Residue swaps in a minibinder against the ADP-ribose pyrophosphatase YjhB

The target is YjhB, a NUDIX-family ADP-ribose pyrophosphatase from Methylovirgula.

Target sequence: MPIYFRHIAERLRLRVLSLLRPPRLGVRCLLIAENAGPPQVLLVRHTYIEGWYMPGGGVDPGESALEAAARELREETGFETIEPPKLYGFYFKRGSRDHVALYIVRAFRSAGPRAPDFEIAEMRFFPHDALPDGTSPATRARIAEIFAEAPPVDTW

Starting binder sequence: GRPRILSEEQIEEIEEIIRENSPESYKKLEKIADKVIDNPDFTIEEKAQVLKVIIKIAEEAMEEEDR

Structure prediction before any mutation:
């Protein structure tokens, strides 16, 4: 049975219009591994956008931000939280309608092999003071603030 | 120049997904769009720019199929 892509462009155009919808809530997770040496943080690179980011995504209908944080972490990285993620901060992204809840995760374990996922090109731990080139500005700023114990800011 | 949101490699990956022209490739493309929309590191303008590039690639592929 032929499956035509001629309707996909129209569906994507509807998504562009959705950018005008009411505010979105997203989550980001900062996994901190405290081994010998400097603490390390987990970042991901996606197959379809440039840069390194914390794991995360949108909050779905019917779930809390905490639940979304754990779900996105498991989906993108295969890590499960052993203890609930700890809410660190809540931020507004200027130039958008988005707000972001940032969670810190210090107690986690691998849930076994990650299911095949075309969305994540790479995940890796980095020393918090030696993040890779291409780390998003917000990711870099938040990590620096957390490890310096700086006062919280309210923008992402 | 202006920082790119999509690399040439990423554009090629999107082109390949569109060329597959299958129910699975449609699901992948829509999930990519949703992840862009839900990415809090981007402004509305940046999200729209990425989505419009993807739409242009899809429309060009449709024109080639129609020949």
């Amino acid at each position: 049975m032929p499956i035509y892509f001629r309707h996909i462009a129209e569906r994507l155009r509807l998504r562009v219009l959705s950018l005008l919808r009411p505010p979105r809530l997203g989550v980001r997770c900062l996994l901190i591994a405290e081994n010998a040496g400097p603490p390390q943080v987990l970042l991901v690179r996606h197959t379809y956008i440039e840069g390194w980011y914390m794991p995360g995504g949108g909050v779905d209908p019917g779930e809390s931000a905490l639940e979304a944080a754990a779900r996105e972490l498991r989906e993108e990285t295969g890590f499960e939280t052993i203890e609930p993620p700890k809410l660190y901060g809540f931020y507004f992204k200027r130039g958008s309608r988005d707000h972001v809840a940032l969670y810190i995760v210090r107690a986690f374990r691998s849930a076994g092999p990650r299911a095949p996922d075309f969305e994540i090109a790479e995940m890796r731990f980095f020393p918090h003071d030696a993040l890779p080139d291409g780390t998003s500005p917000a990711t870099r700023a938040r990590i620096a603030e957390i490890f310096a114990e700086a006062p919280p800011v309210d923008t992402w | 120049g202006r920082p790119r949101i999509l690399s040439e490699e990423q554009i090629e990956e999107i082109e390949e997904i569109i060329r597959e022209n299958s129910p699975e490739s449609y699901k992948k493309l829509e999930k990519i769009a949703d992840k862009v929309i839900d990415n809090p590191d981007f402004t509305i303008e940046e999200k729209a720019q990425v989505l419009k590039v993807i739409i242009k690639i899809a429309e060009e592929a449709m024109e080639e199929e129609d020949r």

All structures and binding outcomes described here are computational predictions, and none has been measured.

The first step, L29M/E30R, is predicted to weaken binding. In the starting design, which serves as the baseline, both residues lie in the binder's second helix. Leu29 only grazes target Ile8 and Leu12, while Glu30 rests against target Ile8 and forms salt bridges with Arg11 and Arg15. An arginine at position 30 would face two like charges, a plausible source of repulsion, but the variant has no reliable modelled pose and the two swaps cannot be separated.

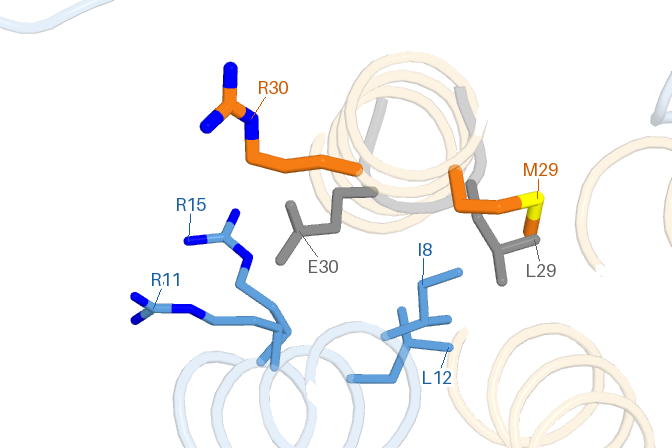
E30R and L29M near target Ile8, Arg11, Leu12 and Arg15, with old side chains in gray, new ones in orange and target residues in blue. Here and below, any dashes link polar atoms that lie close in one sampled model; the text follows the consensus of the predictions, so the two can differ.

D34W/I55L is strongly disfavored by the calculation. Binder Asp34, in the second helix, pairs with target Arg15, and binder Ile55, in the third, lies against target Leu12 and Arg13. Tryptophan removes the charge and adds considerable bulk, while leucine keeps the hydrophobicity but moves the side-chain branch. The lost ion pair seems the larger disturbance, although no dependable complex is available to confirm it.

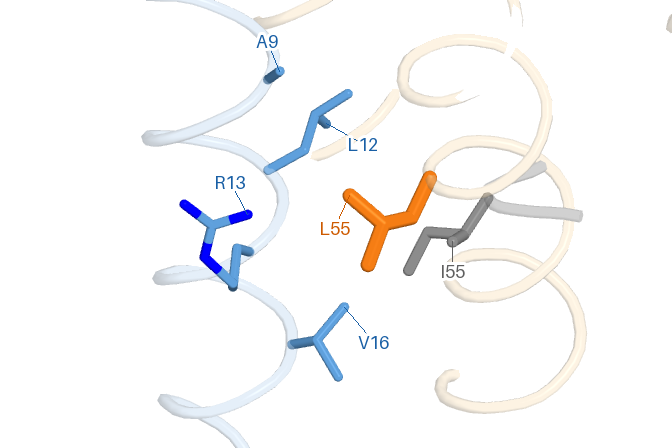
I55L beside target Ala9, Leu12, Arg13 and Val16.

The pair L29E/N39D is predicted to weaken binding greatly. It puts a charge at binder position 29, close to the hydrophobic target residues Ile8 and Leu12, and alters Asn39, which hydrogen bonds to target Arg28 from the loop between the binder's second and third helices. Aspartate might seem a good partner for arginine, but it would crowd a loop already carrying Asp38 and Asp41. The variant's placement is uncertain, so either swap could be responsible.

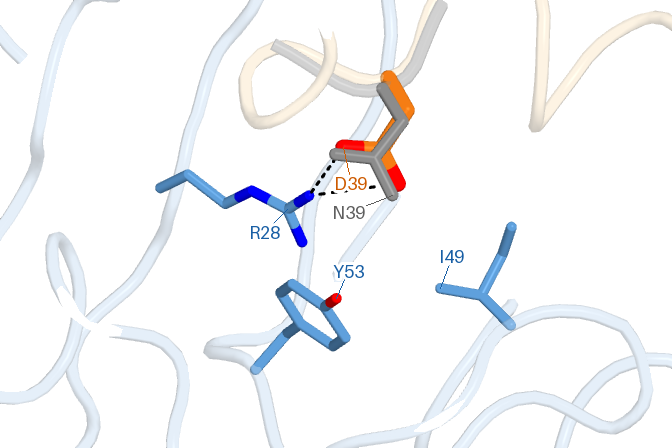
N39D with target Arg28, Ile49 and Tyr53.

On its own, Y26P is disfavored by the calculation. The ring of binder Tyr26 covers Phe5 and Ile8 in the target's N-terminal helix. Proline offers much less surface and lacks the backbone NH used in helical hydrogen bonding. No trustworthy pose emerges, and the cost could come from the lost ring, a distorted second helix or both.

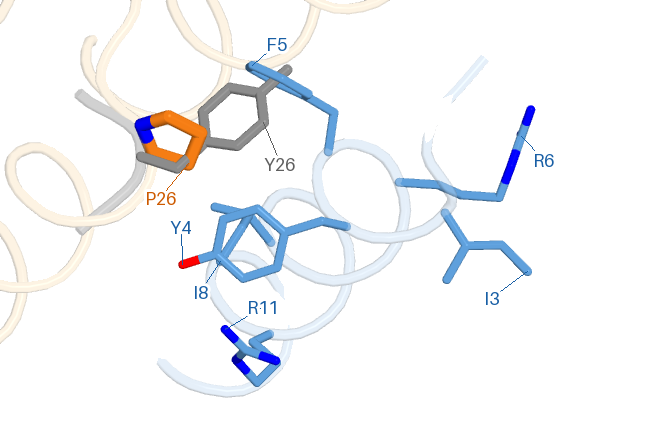
Y26P near target Tyr4, Phe5, Ile8 and Arg11.

S22T/K35R is predicted to strengthen binding and becomes the baseline. Binder Lys35, in the second helix, already leans on target Tyr48 and forms salt bridges with Glu72 and Glu76. Arg35 keeps these, adds a salt bridge to target Glu119 and hydrogen bonds to the backbone of target Gly56. Its broad guanidinium group can serve several acceptors at once, which suits this acidic pocket. In a binder loop, Thr22 brushes target Phe5 where serine had no lasting contact, and elsewhere binder Glu59 meets target Ala9. Arginine is the likelier contributor, though it is not tested alone.

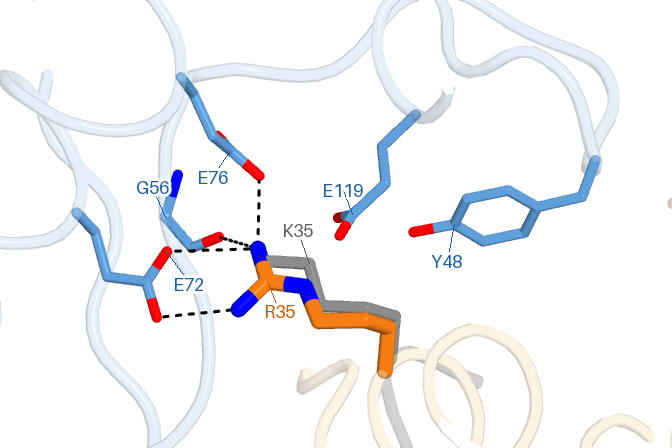
K35R among target Tyr48, Gly56, Glu72, Glu76 and Glu119.

The single swap E13F is favored by the calculation and is carried forward. Glu13, in the binder's first helix, hardly reaches target Thr47, whereas Phe13 settles against both Thr47 and Phe118. The gain probably comes from replacing an underused charge with a ring that covers exposed nonpolar surface on two target loops. A salt bridge also appears between binder Glu9 and target Arg45.

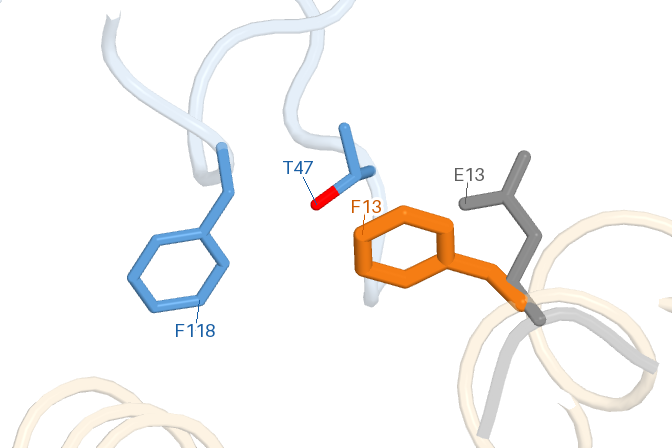
E13F next to target Thr47 and Phe118.

With F13M/V36E, binding is predicted to weaken sharply. Methionine gives up the binder ring that meets target Thr47 and Phe118. Glutamate replaces binder Val36, a small hydrophobic residue of the second helix that sits against target Tyr48. Burying a carboxylate there could be costly, especially near the target's acidic pocket, but the complex is too uncertain to apportion the loss.

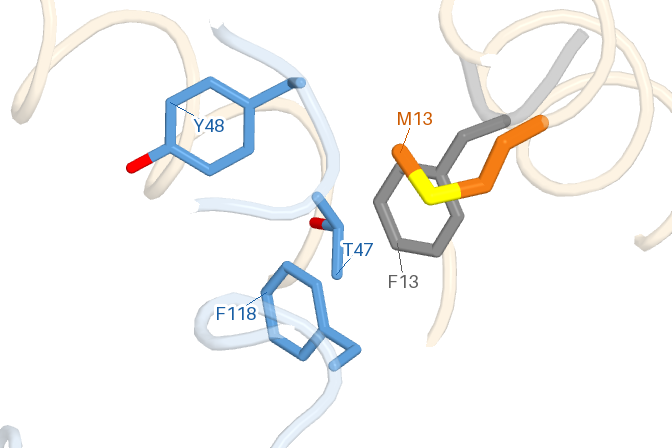
F13M with target Thr47, Tyr48 and Phe118.

R4G/D41L is also heavily disfavored by the calculation, and the model finds no convincing arrangement for it. Arg4, in the binder's N-terminal loop, is only marginally in contact with target Glu50. Binder Asp41, in the loop after the second helix, is far more involved: it forms a salt bridge with target Arg28, hydrogen bonds to Ser136 and Trp156, and lies against Tyr53. Leucine can make none of these polar side-chain interactions, so it is the more probable cause.

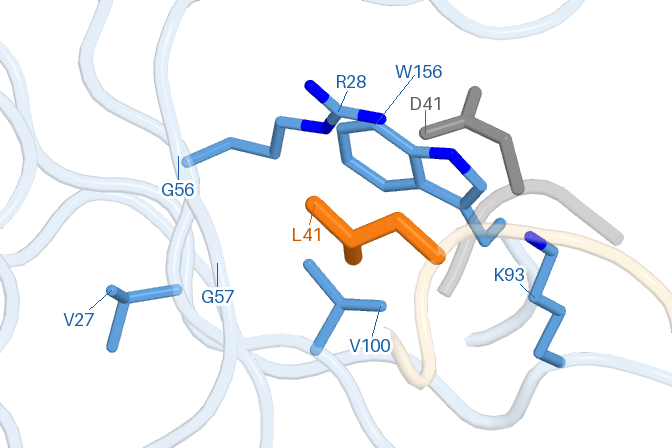
D41L near target Arg28, Lys93, Val100 and Trp156.

The swaps R2Y/L51E are predicted to weaken binding substantially. Arg2, near the binder's N-terminus, has no persistent partner on the target, while Leu51 in the third helix contacts target Val16. A glutamate there would bring charge to the hydrophobic face of the target's N-terminal helix. That is a reasonable explanation, but it rests on the old contacts alone because the variant cannot be placed with confidence.

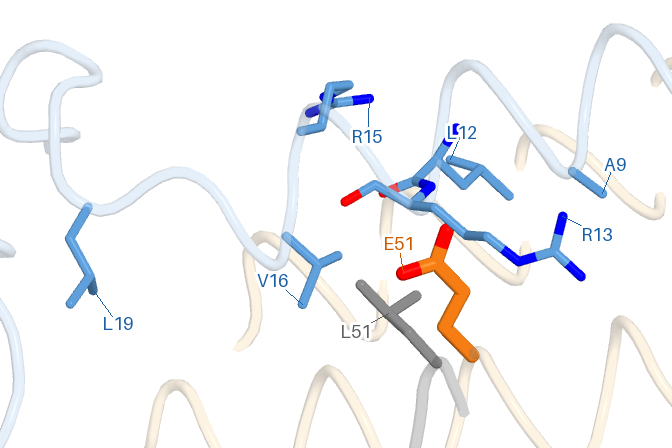
L51E facing target Leu12, Arg15, Val16 and Leu19.

E59Q/D66E leaves predicted binding essentially unchanged, and the baseline stays. In the binder's third helix, Glu59 touches target Ala9 and pairs with Arg13, whereas Gln59 retains only a glancing contact with Arg13. Binder Glu66 just reaches target Arg6, where aspartate had no regular contact. Binder Arg35 also fits less closely against target Glu119. The salt bridge at position 59 appears dispensable, at least in this combination.

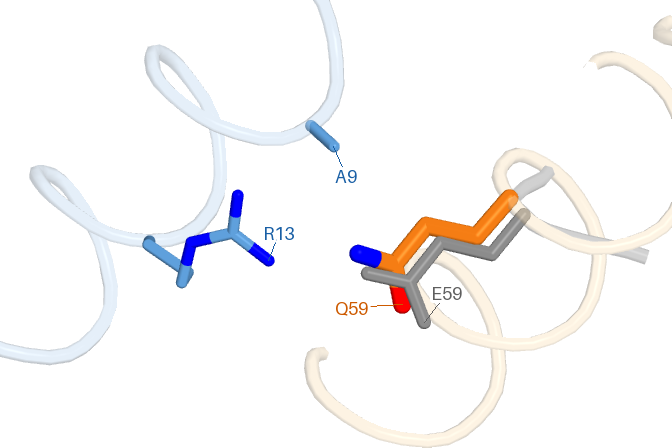
E59Q beside target Ala9 and Arg13.

E30M is neither favored nor disfavored by the calculation and is not adopted. Binder Met30 gives up the salt bridges to target Arg11 and Arg15 but lies against Ile8, Leu12 and Arg15. Elsewhere, binder Ile54 and Glu65 pick up contacts with target Leu12 and Pro2, respectively, and the bridge from binder Glu9 to target Arg45 disappears. Nonpolar contact seems to compensate for the ion pairs, so position 30 need not be acidic.

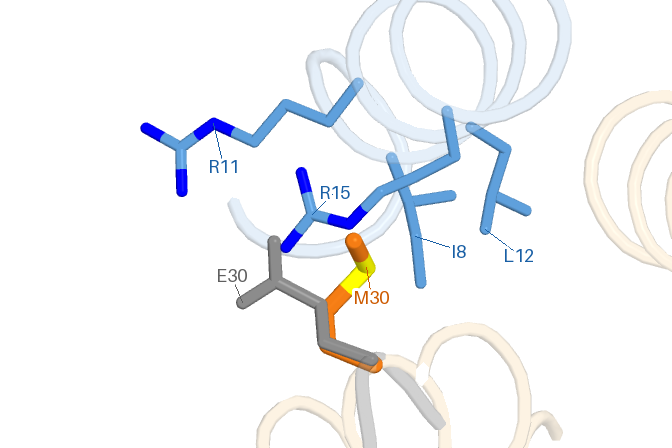
E30M with target Ile8, Arg11, Leu12 and Arg15.

F13K/P40R is predicted to weaken binding. Binder Lys13 contacts target Thr47 and Tyr48 but no longer reaches Phe118. In the binder loop, Pro40 had rested on target Arg28 and Val100; Arg40 leaves Arg28, touches Gly26, Asp98 and Val100, and hydrogen bonds to the backbone of Arg24. Binder Gln10 gains hydrogen bonds to the target backbone, but binder Arg35 loses its bond to target Gly56 and binder Val36 shifts from target Tyr48 to Ile49. Losing the ring at position 13 plausibly contributes, given its earlier benefit, and the long charged side chain at position 40 may add to the cost.

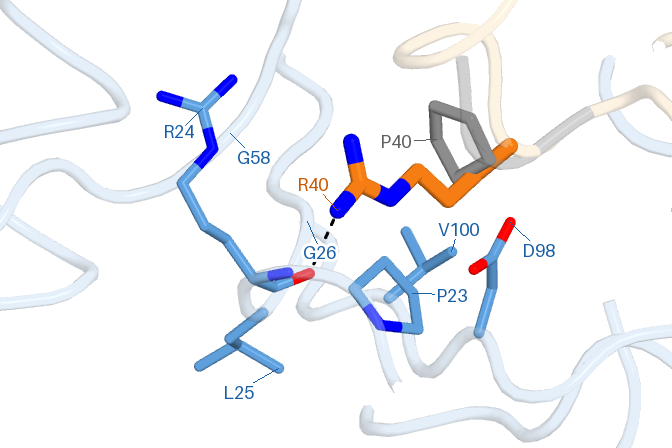
P40R near target Arg24, Gly26, Asp98 and Val100.

The calculation favors K31R/F42L, which becomes the new baseline. In the binder's second helix, Arg31 keeps the same contacts as lysine, lying along target Phe118 and Glu119 and forming a salt bridge with the latter. In the binder loop, Phe42 had lain against target Ile49 and Tyr53, whereas Leu42 only skims Tyr53, Lys93, Ser96 and Asp98. Binder Ser7 gains contact with target Glu50, and the bridge from binder Glu9 to target Arg45 is lost. These contacts do not readily explain the improvement.

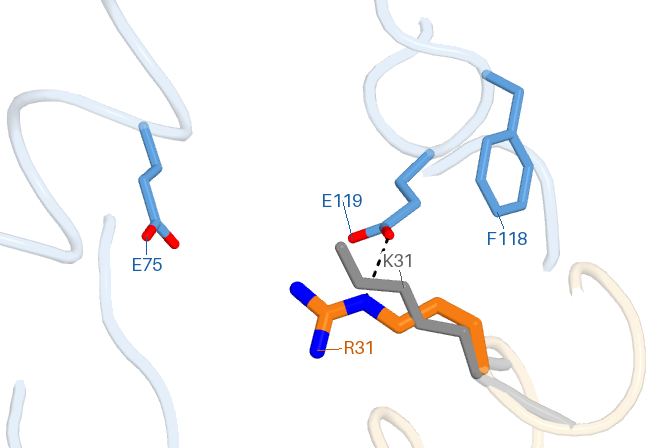
K31R beside target Glu75, Phe118 and Glu119.

P40V/I54M is predicted to strengthen binding further, and both swaps are kept. Binder Val40 preserves proline's contacts with target Arg28 and Val100 and adds Gly26 and Trp156, while its neighbor Asp41 fits more closely against target Ser136. In the binder's third helix, Met54 contacts target Leu12 just as isoleucine did. A compact, branched side chain may fill the space over the target's strands better than proline or arginine, although a contribution from methionine cannot be excluded.

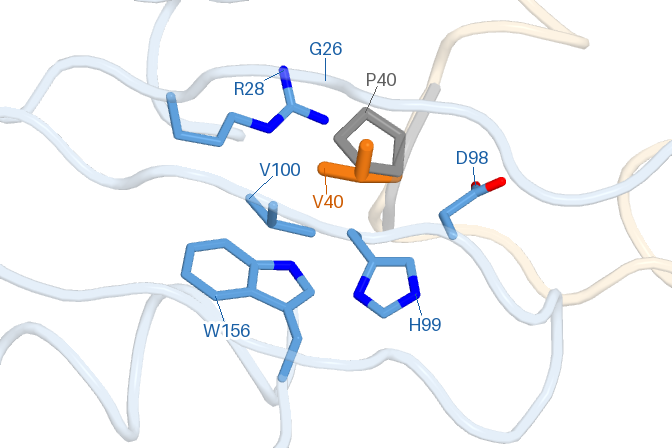
P40V among target Gly26, Arg28, Val100 and Trp156.

The combination L6K/E30M is disfavored by the calculation. Leu6, in the binder's N-terminal loop, lightly touches target Tyr48 and Glu50, and lysine holds neither contact. Binder Met30 lies against target Arg11 and Leu12, without glutamate's salt bridges. Despite a few new contacts elsewhere, binder Gln10 loses its hydrogen bonds to target Glu50 and binder Val40 separates from target Trp156. Since E30M alone was neutral on an earlier baseline, suspicion falls on Lys6, which may unsettle the binder's N-terminal segment.

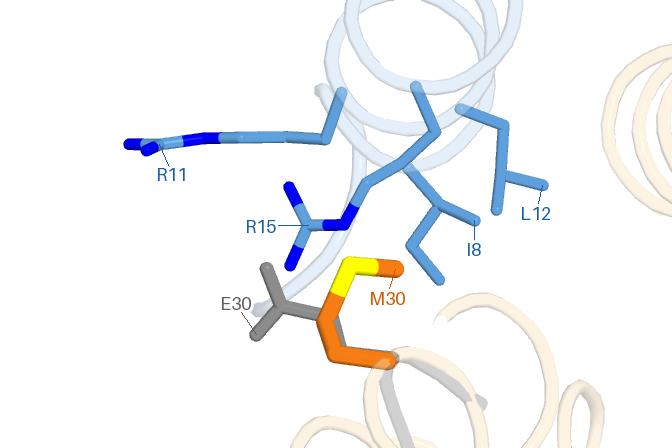
E30M near target Ile8, Arg11, Leu12 and Arg15.

P23W/T43Q is predicted to weaken binding. Early in the binder's second helix, Trp23 trades proline's faint contact with target Phe5 for a fuller one with Tyr4. In the binder loop, Thr43 had sat against target Gly95, while Gln43 makes only passing contact with Lys93 and Arg94. The loop forms new hydrogen bonds to target Lys93 and Thr139, but binder Ile44 loses its backbone hydrogen bond with target Gly95, and binder Val40 and Asp41 lose close contact with target Gly26 and Trp156, respectively. A shifted loop may therefore outweigh anything the tryptophan adds.

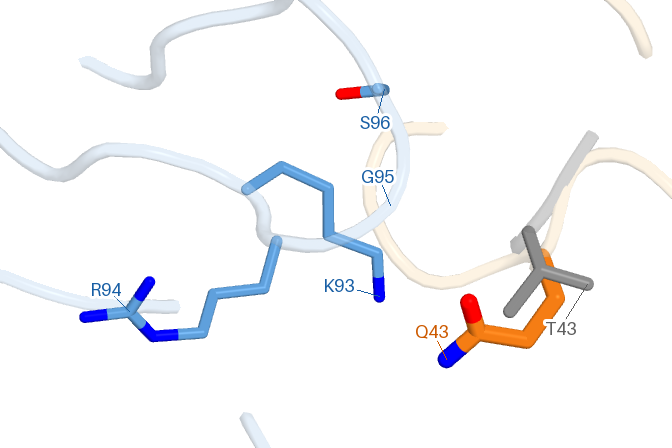
T43Q alongside target Lys93, Arg94, Gly95 and Ser96.

R4P/E30M makes no appreciable difference to predicted binding, so the baseline stands. Binder Pro4, like arginine, stays at the fringe of target Glu50. Binder Met30 again exchanges salt bridges for nonpolar contact, here with target Ile8, Arg11 and Leu12, and binder Ile18, Pro23 and Ala58 gain contacts along the same end of the target. The result supports the view that methionine is tolerated at position 30 and that Lys6 was the liability in the earlier pair.

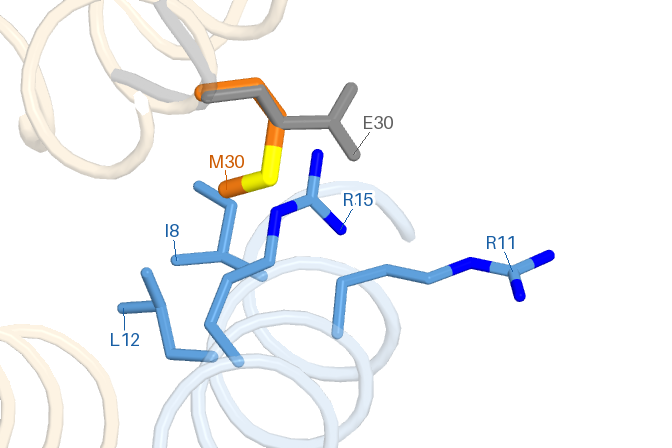
E30M against target Ile8, Arg11, Leu12 and Arg15.

N39L/M62S is strongly disfavored by the calculation. Binder Leu39 cannot reproduce asparagine's hydrogen bond to target Arg28 and instead contacts Ile49 and Tyr53. In the binder's third helix, Met62 had lain along target Arg6, whereas the much smaller serine touches Phe5. Binder Ile18 and Ala61 also meet target Phe5, but binder Val40 loses target Gly26 and Trp156, and binder Gln10 loses a hydrogen bond to target Glu50. Both replacements of Asn39 accompany large predicted losses, suggesting that its amide helps position the loop, though each came with a second swap.

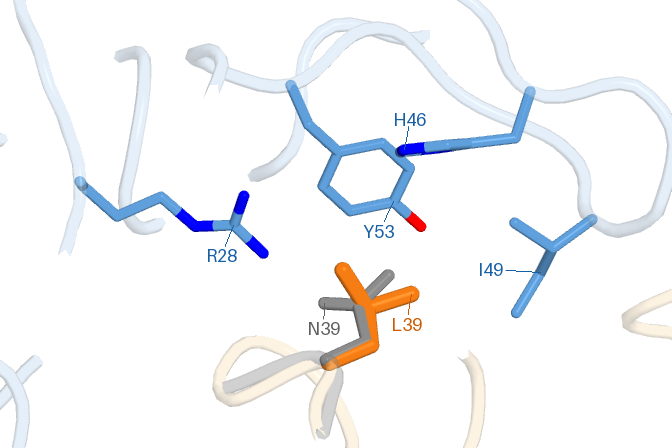
N39L with target Arg28, His46, Ile49 and Tyr53.

The best design overall carries E13F/S22T/K31R/K35R/P40V/F42L/I54M. It is predicted to bind far more strongly than the starting design, and its interface is modelled with confidence.

Final binder sequence: GRPRILSEEQIEFIEEIIRENTPESYKKLERIADRVIDNVDLTIEEKAQVLKVMIKIAEEAMEEEDR

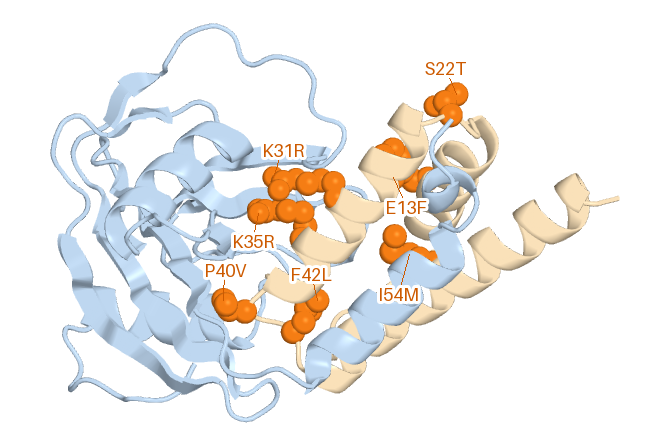
The whole final complex, with the target in pale blue, the binder in pale orange and the side chains that differ from the start as orange spheres.

Taken together, the predictions favor a binder that supplies positive charge to the target's acidic pocket and covers the nonpolar surface beside it. Arg35 engages target Glu72, Glu76 and Glu119, with Arg31 also pairing with Glu119. An aromatic ring at binder position 13 covers target Thr47 and Phe118, the only gain traced to a single swap, and hydrophobic Ile32 and Val36 meet target Tyr48. Binder Ile5, Ser7 and Gln10 add hydrogen bonds around target Ile49 and Glu50. In the central binder loop, the favored pattern is an amide at 39, a compact hydrophobic residue at 40 and a carboxylate at 41, all around target Arg28, followed by Thr43 and Ile44 against target Gly95.

Along the target's N-terminal helix, the predictions favor a ring at binder position 26, hydrophobic side chains at 51, 54 and 55, and an acid at 34 facing target Arg15. Position 30 accepts glutamate or methionine, and positions 4, 59 and 66 appear tolerant of the swaps tried. The changes to avoid, inferred mostly from paired swaps, are charges at the nonpolar binder positions 6, 13, 29, 36, 40 and 51, a positive charge at 30, proline at 26, and loss of the polar groups at 34, 39 and 41.